Fitting a two-helix minibinder to a Theileria protein

A phenylalanine sat on a helix in the middle of the binding site, with an isoleucine and a methionine on one side and an aspartate and an arginine on the other. It belonged to the target, the ubiquinol-cytochrome c chaperone domain-containing protein from Theileria orientalis.

Target sequence: MEKVHPFMLICNTRTETPQYMEYFSLEFNNQTSKLLFTILHIWFIHRGFHRNNLETRKMLIWEHLWDRMRDILIASGGDSDTYERKLVDMQSRTFGLCLSFDEAFDFYNENGDPKMIKKIISRAFYNSENDGYGSENVDRLTFYSIMMESFMTQLPKRELKYGLFQWLVS

Starting binder sequence: MKSEKKKKKAKKKSSEFFKELWEMLRELRKLVKKERAKNDDDDDDDDDDDEQRKIRKAFQEIAKQFQKYFEEFIKLIEQ

Co-folded model of the target and the binder:
């Protein structure tokens, strides 16, 4: 069995601990904010797997996220037609967001300019309407995201593949 | 009330924190980019243990500083 559970546990720890979301001024009791924060952490791990051509692990970690989305929708109530349509929409939005992250981080890694990352984070997490207030929050989350993406993509393949490392921040 | 003075001190400390951290991150990016240019070979059998150790230490140091200021921020919020 391929090992994706340690990375999923780390993601859960962050999304279920209010202090991390509070540091980034994300509402802990808002399901959309929690989901976006979870998507971000799954994406960090995805970047590591992608860099190292770990295609099966890539597929499995996203399938785990889809299962969690389904559980969230079922727990919210409503009928099966409604939550299935919402799940498809959420998957489509997640895919679009991750492609935007890929482009923005590739630009930063090549040019050292985080402008594109800040735009995506401001839009996705802070609804760009928080320009003045959100600039410090955007800086905090952008810095965190660059640090985490860089760490995941620079792990030696063996350490990443088998989970043989300590998480940078606890 | 003394909350305004406390906020001013916290804001100044946060601004200095970000300046230091962003400089560390820029240096980290340069180190990583240089290592990637060396490792455009077909595998990782080139024993770059010194460079990997340097990168690992840089990540550990930047994470240590981030964790320190994260914990200070949490203490201020929870009071």
């Amino acid at each position: 069995m391929e090992k994706v559970h340690p990375f999923m546990l780390i993601c859960n720890t962050r999304t279920e601990t209010p202090q991390y979301m509070e540091y980034f001024s994300l509402e802990f009791n808002n399901q959309t904010s929690k989901l976006l924060f979870t998507i971000l952490h799954i994406w960090f791990i995805h970047r590591g797997f992608h860099r190292n051509n770990l295609e099966t692990r890539k597929m499995l970690i996203w399938e785990h996220l889809w299962d969690r989305m389904r559980d969230i929708l079922i727990a919210s109530g409503g009928d099966s037609d409604t939550y299935e349509r919402k799940l498809v929409d959420m998957q489509s939005r997640t895919f679009g967001l991750c492609l935007s992250f890929d482009e923005a981080f590739d630009f930063y890694n090549e040019n050292g300019d985080p402008k594109m990352i800040k735009k995506i984070i401001s839009r996705a997490f802070y609804n760009s309407e928080n320009d003045g207030y959100g600039s410090e929050n955007v800086d905090r989350l952008t810095f965190y995201s660059i640090m985490m993406e860089s760490f995941m993509t620079q792990l030696p393949k063996r350490e990443l593949k088998y989970g043989l490392f300590q998480w940078l921040v606890s | 009330m003394k909350s305004e003075k406390k906020k001013k001190k916290a804001k100044k400390k946060s601004s200095e924190f970000f300046k230091e951290l962003w400089e560390m991150l820029r240096e980290l990016r340069k180190l990583v980019k240089k290592e990637r240019a060396k490792n455009d070979d077909d595998d990782d059998d080139d024993d770059d243990d010194d460079e990997q150790r340097k990168i690992r230490k840089a990540f550990q140091e930047i994470a240590k500083q981030f964790q320190k200021y994260f914990e200070e921020f949490i203490k201020l919020i929870e009071q």

That phenylalanine was Phe143, and the 79-residue binder laid two helices across it. Each mutant was made from the baseline, meaning the best design so far, and compared with it. All structures and outcomes here came from computation, and no affinity was measured.

The first mutant had methionine in place of Phe70, which lay on the binder's second helix against the target's Gln19, Tyr20 and Tyr23. When this change went in, predicted affinity rose sharply. Met70 kept Tyr23 and traded the other partners for the target's Arg140, while the binder's Gln67 gained a hydrogen bond to Tyr23. A flexible side chain probably fitted this space better than a rigid ring. This became the baseline.

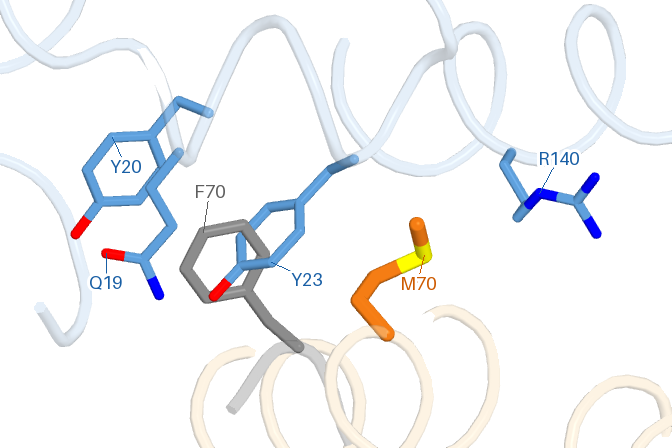
Methionine (orange) in place of Phe70 (gray), with target residues Gln19, Tyr20, Tyr23 and Arg140 in blue. Each close-up shows one of several predicted models, with close polar atoms joined by dashes; the description keeps to bonds found in a majority of the models.

Next came phenylalanine in place of Arg29, a first-helix residue that hydrogen-bonded to the target's backbone at Tyr108, Asn109 and Glu110. In the model, this left the binder about as sticky as before, and the baseline stood. The ring rested on Tyr108 and Asn109, so its packing may have made up for the lost hydrogen bonds.

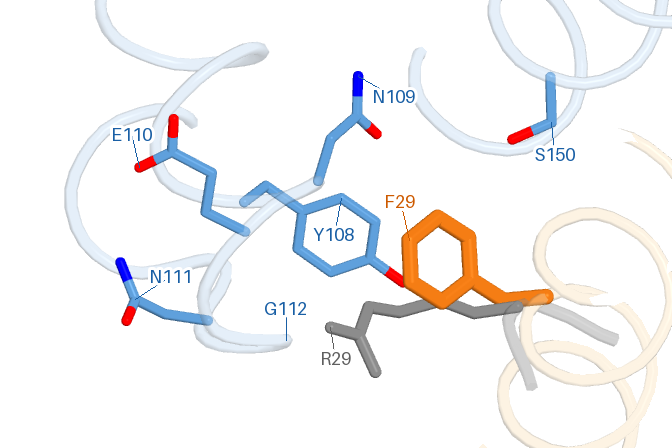
Phenylalanine in place of Arg29, with the target's Tyr108 through Gly112 and Ser150.

The third mutant combined glutamate in place of Asp46, histidine in place of Gln52 and leucine in place of Phe59. Asp46, in the binder's loop, had no steady partner. On the second helix, Gln52 grazed the target's Pro156, and Phe59 pressed against its Ser150, Phe151, Gln154 and Leu168. The variant showed essentially unchanged predicted binding and was not kept. Glu46 and His52 made little or no contact, while Leu59 exchanged Gln154 for the target's Met147, suggesting that this patch did not require an aromatic ring.

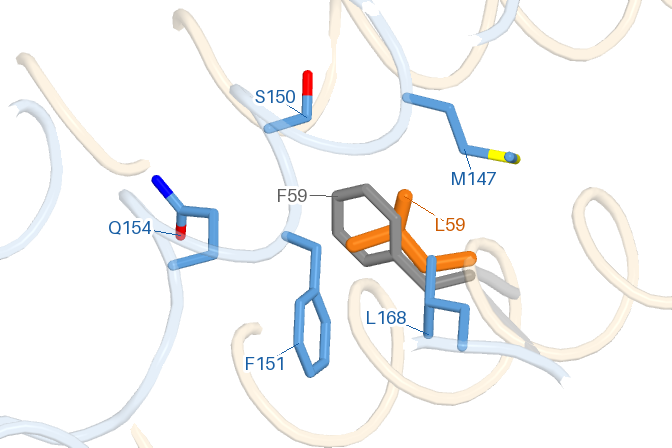
Leucine in place of Phe59, among the target's Met147, Ser150, Phe151, Gln154 and Leu168.

Tryptophan in place of Ile62 altered a second-helix residue seated on the target's Phe143 and Met147. Against the baseline, predicted affinity was greatly diminished. Trp62 lost Phe143 and only brushed Met147, probably because its double ring was too bulky for the space isoleucine had filled. Isoleucine stayed.

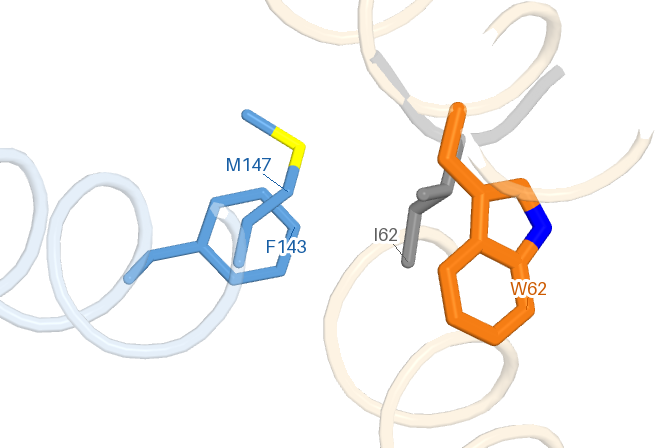
Tryptophan in place of Ile62, beside the target's Phe143 and Met147.

Another mutant carried tyrosine in place of Trp22 and histidine in place of both Ile55 and Ile62. Trp22, on the first helix, had lain against the target's Pro114, Phe143 and Ile146, Ile55 had skimmed its Gln154, and Ile62 had met its Phe143 and Met147. With these changes in the binder, predicted affinity fell steeply, and they were dropped. The model could no longer place the binder reliably. More polar side chains around Phe143 may have spoiled the hydrophobic center, though no single change could be blamed.

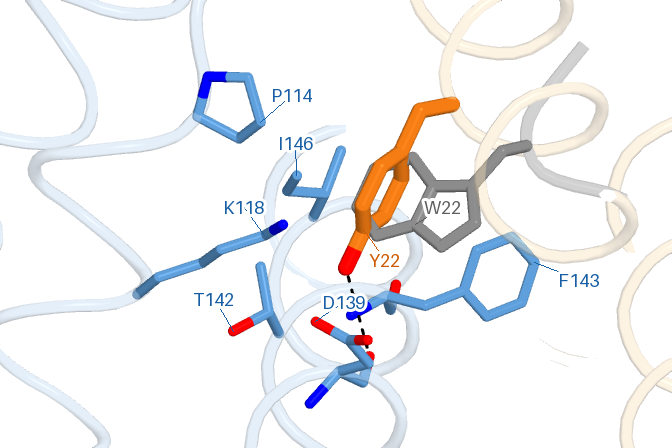
Tyrosine in place of Trp22, with target residues including Pro114, Thr142, Phe143 and Ile146.

The sixth mutant had lysine in place of Phe18, asparagine in place of Arg36 and glutamate in place of Phe59. On the first helix, Phe18 had leaned on the target's Asp139, Arg140 and Phe143, and Arg36 had hydrogen-bonded to its Thr153, close to the like charge of its Arg51. Phe59 had filled the patch around the target's Phe151. The changes rendered the binder less sticky in the prediction and were discarded. Lys18 formed a salt bridge with Asp139, Asn36 hydrogen-bonded to Arg51 and Gln154, and Glu59 kept only Phe151 and Leu168. The new polar bonds apparently could not make up for lost packing and a charge set against hydrophobic residues.

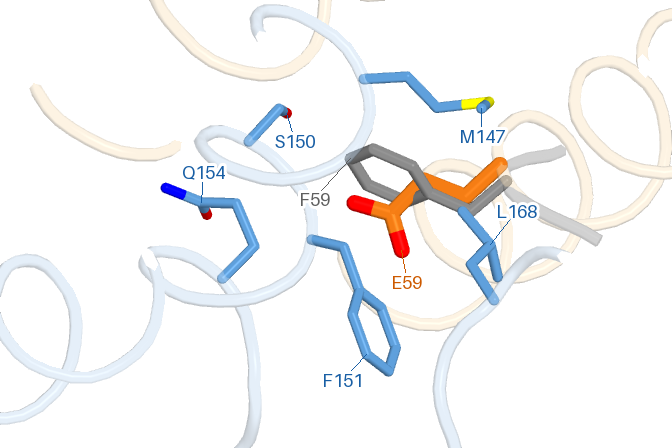
Glutamate in place of Phe59, with the target's Met147, Ser150, Phe151, Gln154 and Leu168.

Lysine in place of both Leu25 and Arg29 came with methionine in place of Phe59. Leu25, on the first helix, had covered the target's Phe143, Ile146 and Met147, Arg29 had bonded to its backbone around Asn109, and Phe59 had occupied its Phe151 patch. This variant showed far poorer predicted binding and was set aside. No trustworthy arrangement of the complex emerged. Burying a charge at position 25 was a plausible cause, since the other positions had tolerated some substitutions, but it was not tested alone.

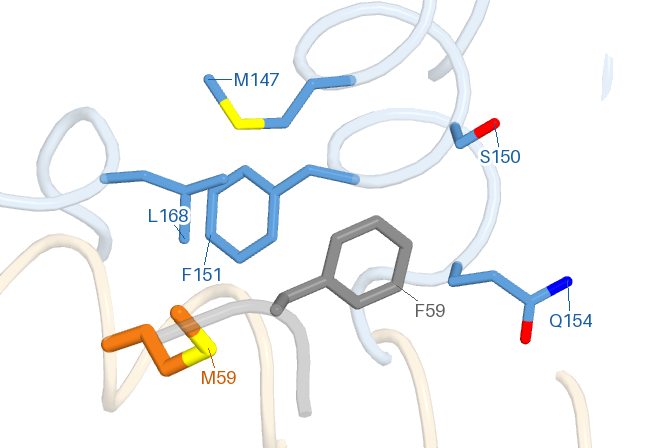
Methionine in place of Phe59, superimposed on the earlier design's pose, with the target's Met147, Ser150, Phe151, Gln154 and Leu168.

The next mutant had isoleucine in place of Phe66, whose ring reached from the second helix to the target's Phe24, Phe143 and Tyr144. Computed affinity ended up far below the baseline, so phenylalanine remained. The binder's position was too uncertain for new contacts to be read. A short, branched side chain probably could not fill this aromatic pocket as a flat ring had.

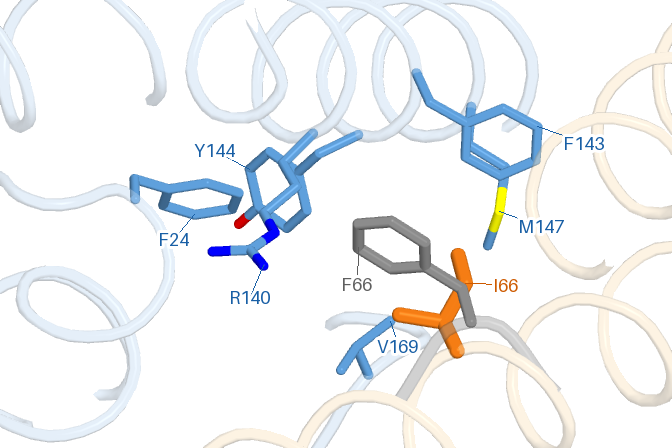
Isoleucine in place of Phe66, with target residues including Phe24, Phe143, Tyr144 and Met147.

One position along came isoleucine in place of Gln67, which had hydrogen-bonded to the target's Tyr23 and touched its Val169. When this went into the binder, predicted affinity held about level, and the baseline stood. Ile67 lost the hydrogen bond but lay against the target's Tyr20, Tyr23 and Val169, apparently an even trade.

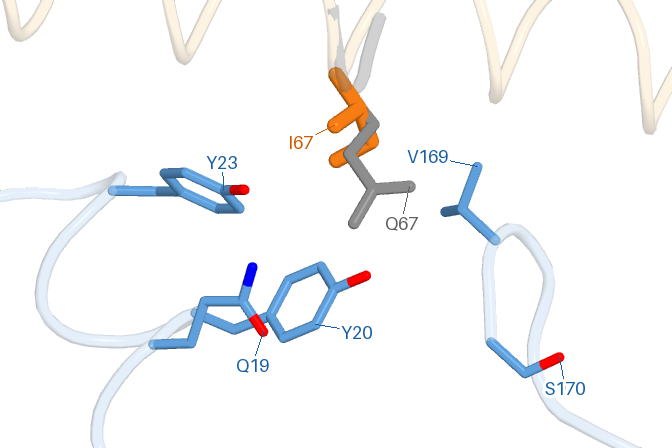
Isoleucine in place of Gln67, with target residues including Tyr20, Tyr23 and Val169.

The tenth mutant joined alanine in place of Phe59, tryptophan in place of Phe66 and threonine in place of Ile74. The old residues had met the target's Phe151 patch, its aromatic pocket and its Tyr23, respectively. The changes made the modelled binder less sticky and were not kept. Ala59 hardly reached Leu168, Thr74 only grazed Tyr23, and Trp66 kept the target's Phe24 and Phe143 while swapping Tyr144 for Met147. Shrinking two hydrophobic side chains may have cost useful packing, though the tryptophan could also have contributed.

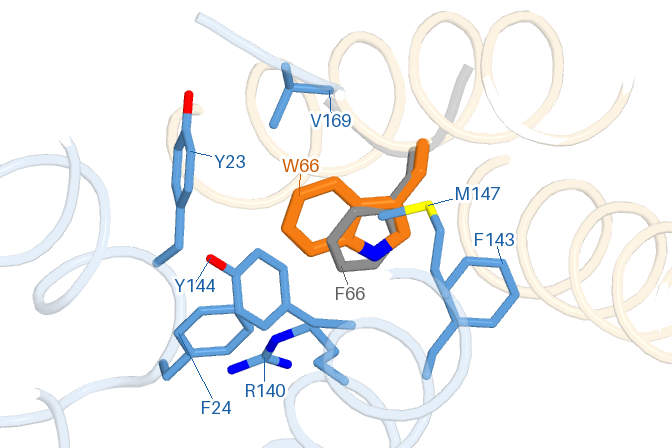
Tryptophan in place of Phe66, with target residues including Phe24, Phe143, Tyr144 and Met147.

Tryptophan in place of Phe66 appeared again, now with glutamate in place of Phe18 and alanine in place of Val32. Phe66 had sat in the aromatic pocket, Phe18 on the target's Asp139, Arg140 and Phe143, and Val32 on its Gln154. The variant showed poorer predicted binding and was dropped. Trp66 spread over the target's Tyr23, Phe24, Phe143, Tyr144 and Met147, but Glu18 merely brushed Arg140 and Ala32 had no steady partner. The first helix's losses may have been responsible, or the larger ring may have crowded the binder's Ile62, which lost Met147.

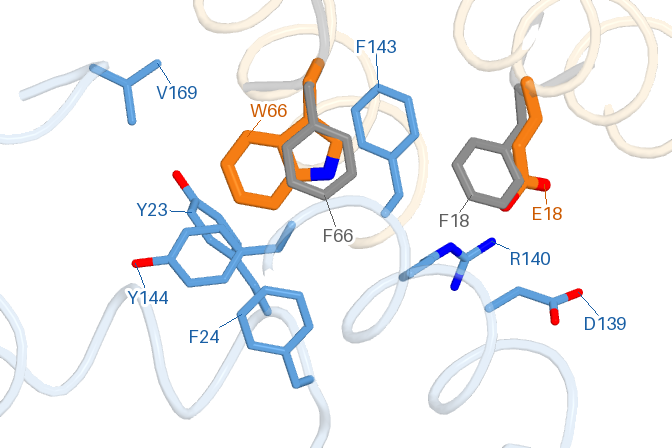
Tryptophan in place of Phe66 and glutamate in place of Phe18, with target residues including Phe24, Asp139, Arg140, Phe143 and Tyr144.

Then came serine in place of Phe18, tyrosine in place of Arg36 and arginine in place of Lys64. Phe18 had covered the surface around the target's Arg140, Arg36 had bonded to its Thr153, and Lys64, on the second helix, had skimmed its Val169. Predicted affinity was diminished relative to the baseline, which stayed. Tyr36 rested on the target's Arg51, while Ser18 and Arg64 made no lasting contact. Removing the like-charge pairing at position 36 probably could not offset losing the ring at position 18.

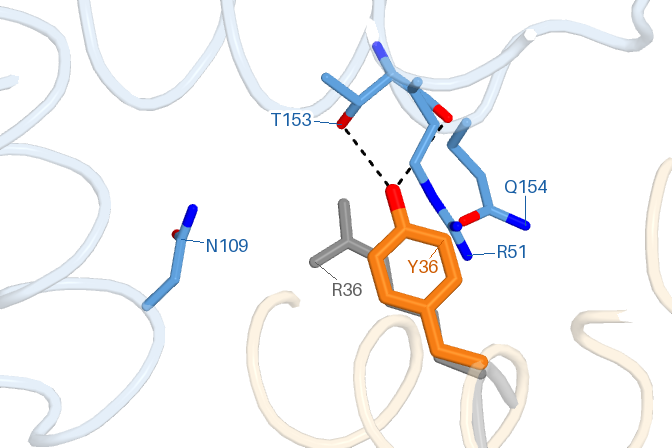
Tyrosine in place of Arg36, with the target's Arg51, Asn109, Thr153 and Gln154.

Another mutant had valine in place of Leu25, alanine in place of Asp47 and tyrosine in place of Phe59. Leu25 had touched the target's Phe143, Ile146 and Met147, the loop residue Asp47 had no regular partner, and Phe59 had lain in the Phe151 patch. When these went in, predicted affinity fell, and none was carried forward. Tyr59 kept the old ring's partners and added hydrogen bonding to the target's Ser150, but Val25 no longer reached Ile146. Valine is shorter than leucine and less suited to a helix, which may explain the loss.

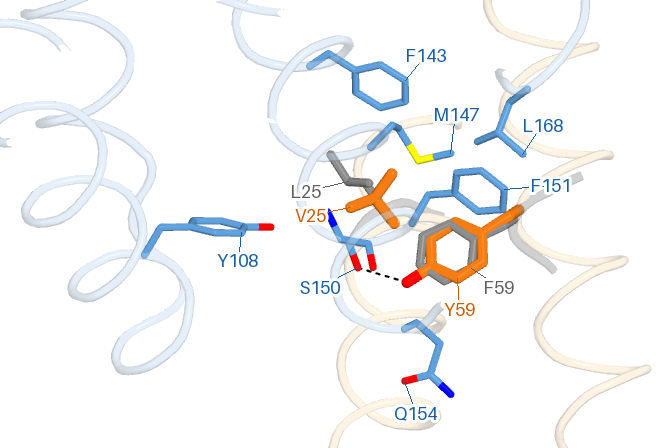
Tyrosine in place of Phe59 and valine in place of Leu25, with target residues including Phe143, Met147, Ser150 and Phe151.

Asparagine in place of Glu71 changed a second-helix residue that hydrogen-bonded to the target's Gln19 and Tyr23. In the model, the binder was hardly more or less sticky, and glutamate stayed. Asn71 kept the bond to Tyr23 and let go of Gln19, suggesting that the latter contributed little.

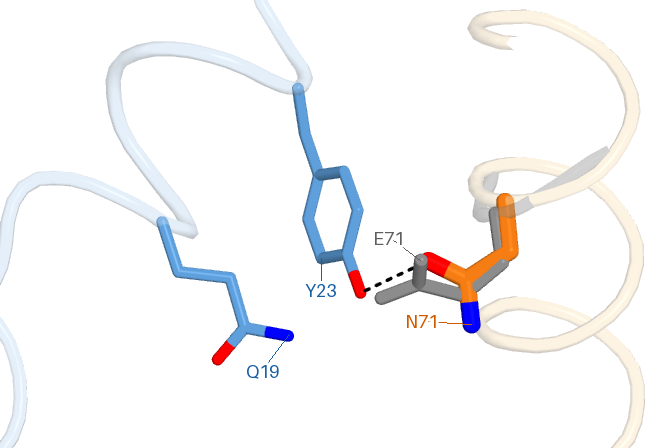
Asparagine in place of Glu71, beside the target's Gln19 and Tyr23.

The fifteenth mutant carried tyrosine in place of Phe18, glutamate in place of Arg29 and methionine in place of Lys64. Phe18 had touched the target's Asp139, Arg140 and Phe143, Arg29 had bonded to its backbone from Tyr108 to Glu110, and Lys64 had grazed its Val169. The variant showed weaker predicted binding and was discarded. Tyr18 bonded to the backbone of Asp139 but lost Arg140, Met64 settled on Val169, and Glu29 contacted only Tyr108. Glutamate cannot donate hydrogen bonds to backbone oxygens, and its charge may have been unwelcome near Glu110, though its effect was not isolated.

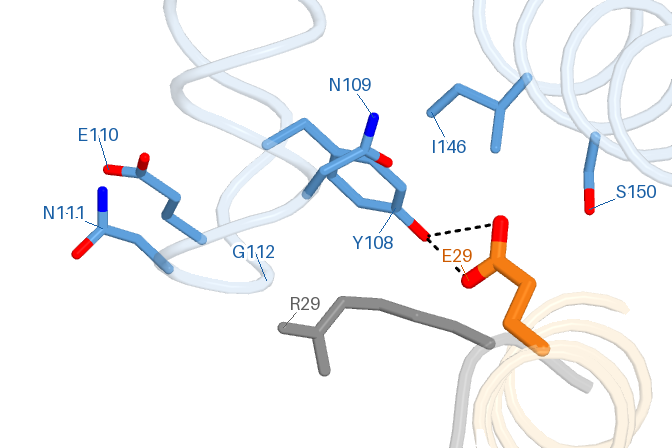
Glutamate in place of Arg29, with the target's Tyr108 through Gly112, Ile146 and Ser150.

Leucine in place of Phe59 came next, alongside tyrosine in place of Phe73 and asparagine in place of Glu78, all on the second helix. Phe59 had occupied the Phe151 patch, Phe73 had rested on the target's Arg140, and Glu78 had no steady contact. Predicted affinity improved over the baseline, and all three changes were carried forward. Leu59 again reached the target's Met147, Asn78 stayed free, and Tyr73 kept its packing on Arg140 while adding a hydrogen bond to it. Elsewhere, the binder's Lys33 gained a salt bridge with the target's Glu110. Since Leu59 and that bridge had appeared earlier without a gain, the tyrosine's bond was a plausible contributor, but it was never tested alone.

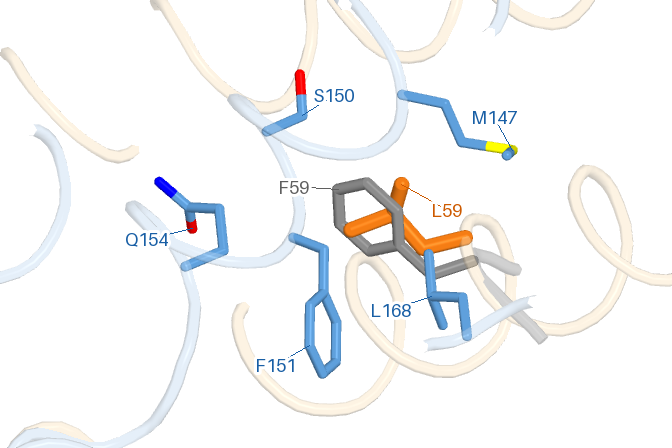
Leucine in place of Phe59, with the target's Met147, Ser150, Phe151, Gln154 and Leu168.

The following mutant had phenylalanine in place of Arg29, histidine in place of Gln52 and glycine in place of Ala63. Arg29 had bonded to the target's backbone at Asn109 and Glu110, Gln52 had no steady partner, and Ala63 had sat against the target's Met147 and Leu168. With these changes, predicted affinity roughly held, and the baseline stood. Phe29 lay along the target's Tyr108, Asn109, Asn111 and Gly112, while His52 and Gly63 made only glancing contacts. The ring's packing may again have balanced what was lost.

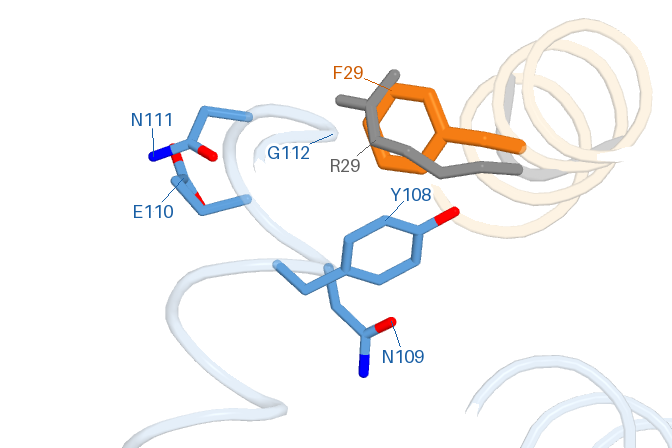
Phenylalanine in place of Arg29, with the target's Tyr108 through Gly112.

Glutamate in place of Phe18 was also tried alone, replacing the ring that lay on the target's Asp139, Arg140 and Phe143. It rendered the binder less sticky in the prediction and was not kept. Glu18 lost that packing and put a negative charge near Asp139. Repulsion may have played a part, but mutants with lysine, serine or tyrosine here had also fared worse, so lost packing, particularly on Arg140, was the likelier common cause.

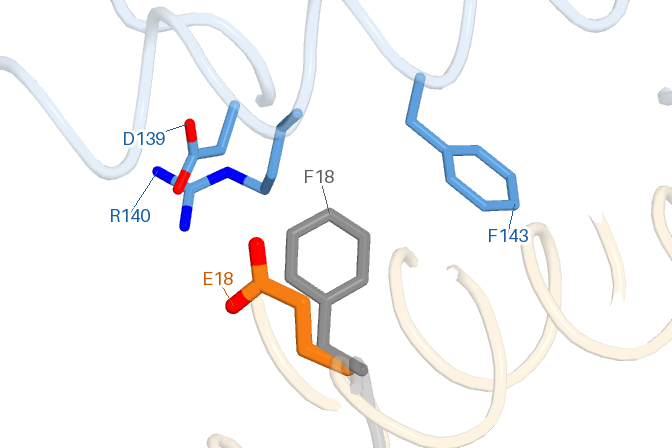
Glutamate in place of Phe18, with the target's Asp139, Arg140 and Phe143.

The best design was the sixteenth mutant, with leucine in place of Phe59, methionine in place of Phe70, tyrosine in place of Phe73 and asparagine in place of Glu78. Its predicted binding was far better than that of the starting design, and its interface was modelled with confidence.

Final binder sequence: MKSEKKKKKAKKKSSEFFKELWEMLRELRKLVKKERAKNDDDDDDDDDDDEQRKIRKALQEIAKQFQKYMEEYIKLINQ

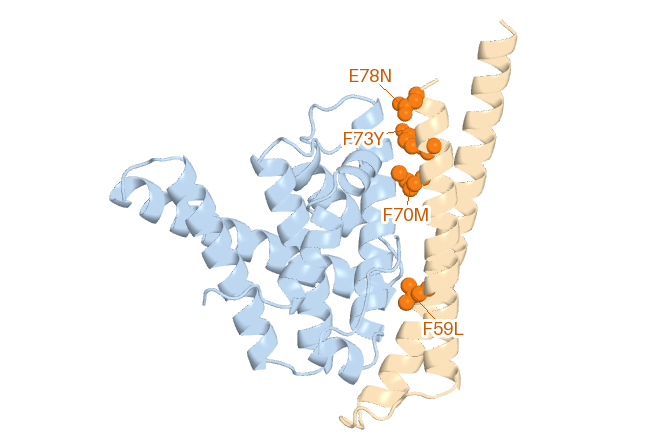
The whole final complex, with the target in pale blue, the binder in pale orange and the side chains that differ from the start as orange spheres.

The predictions favored a binder that surrounded the target's Phe143 with hydrophobic side chains: Phe18, Leu21, Trp22 and Leu25 from the first helix, and Ile62 and Phe66 from the second. Fit appeared to matter, with phenylalanine preferred at 18 and 66, medium-sized aliphatic residues at 25 and 62, and either leucine or phenylalanine at 59. Toward the target's Tyr23 and Arg140, they favored a flexible methionine at 70, and the best design added a tyrosine at 73 that could both pack and hydrogen-bond. Binder positions 29, 67 and 71 had more latitude, accepting phenylalanine, isoleucine and asparagine, respectively.

The clearest things to avoid, by these predictions, were a bulky tryptophan at 62, isoleucine at 66 and glutamate at 18. The combined changes also argued, less directly, against charged or smaller residues at 25, glutamate or alanine at 59, and an acid at 29. New hydrogen bonds did not rescue mutants that gave up packing at the hydrophobic center.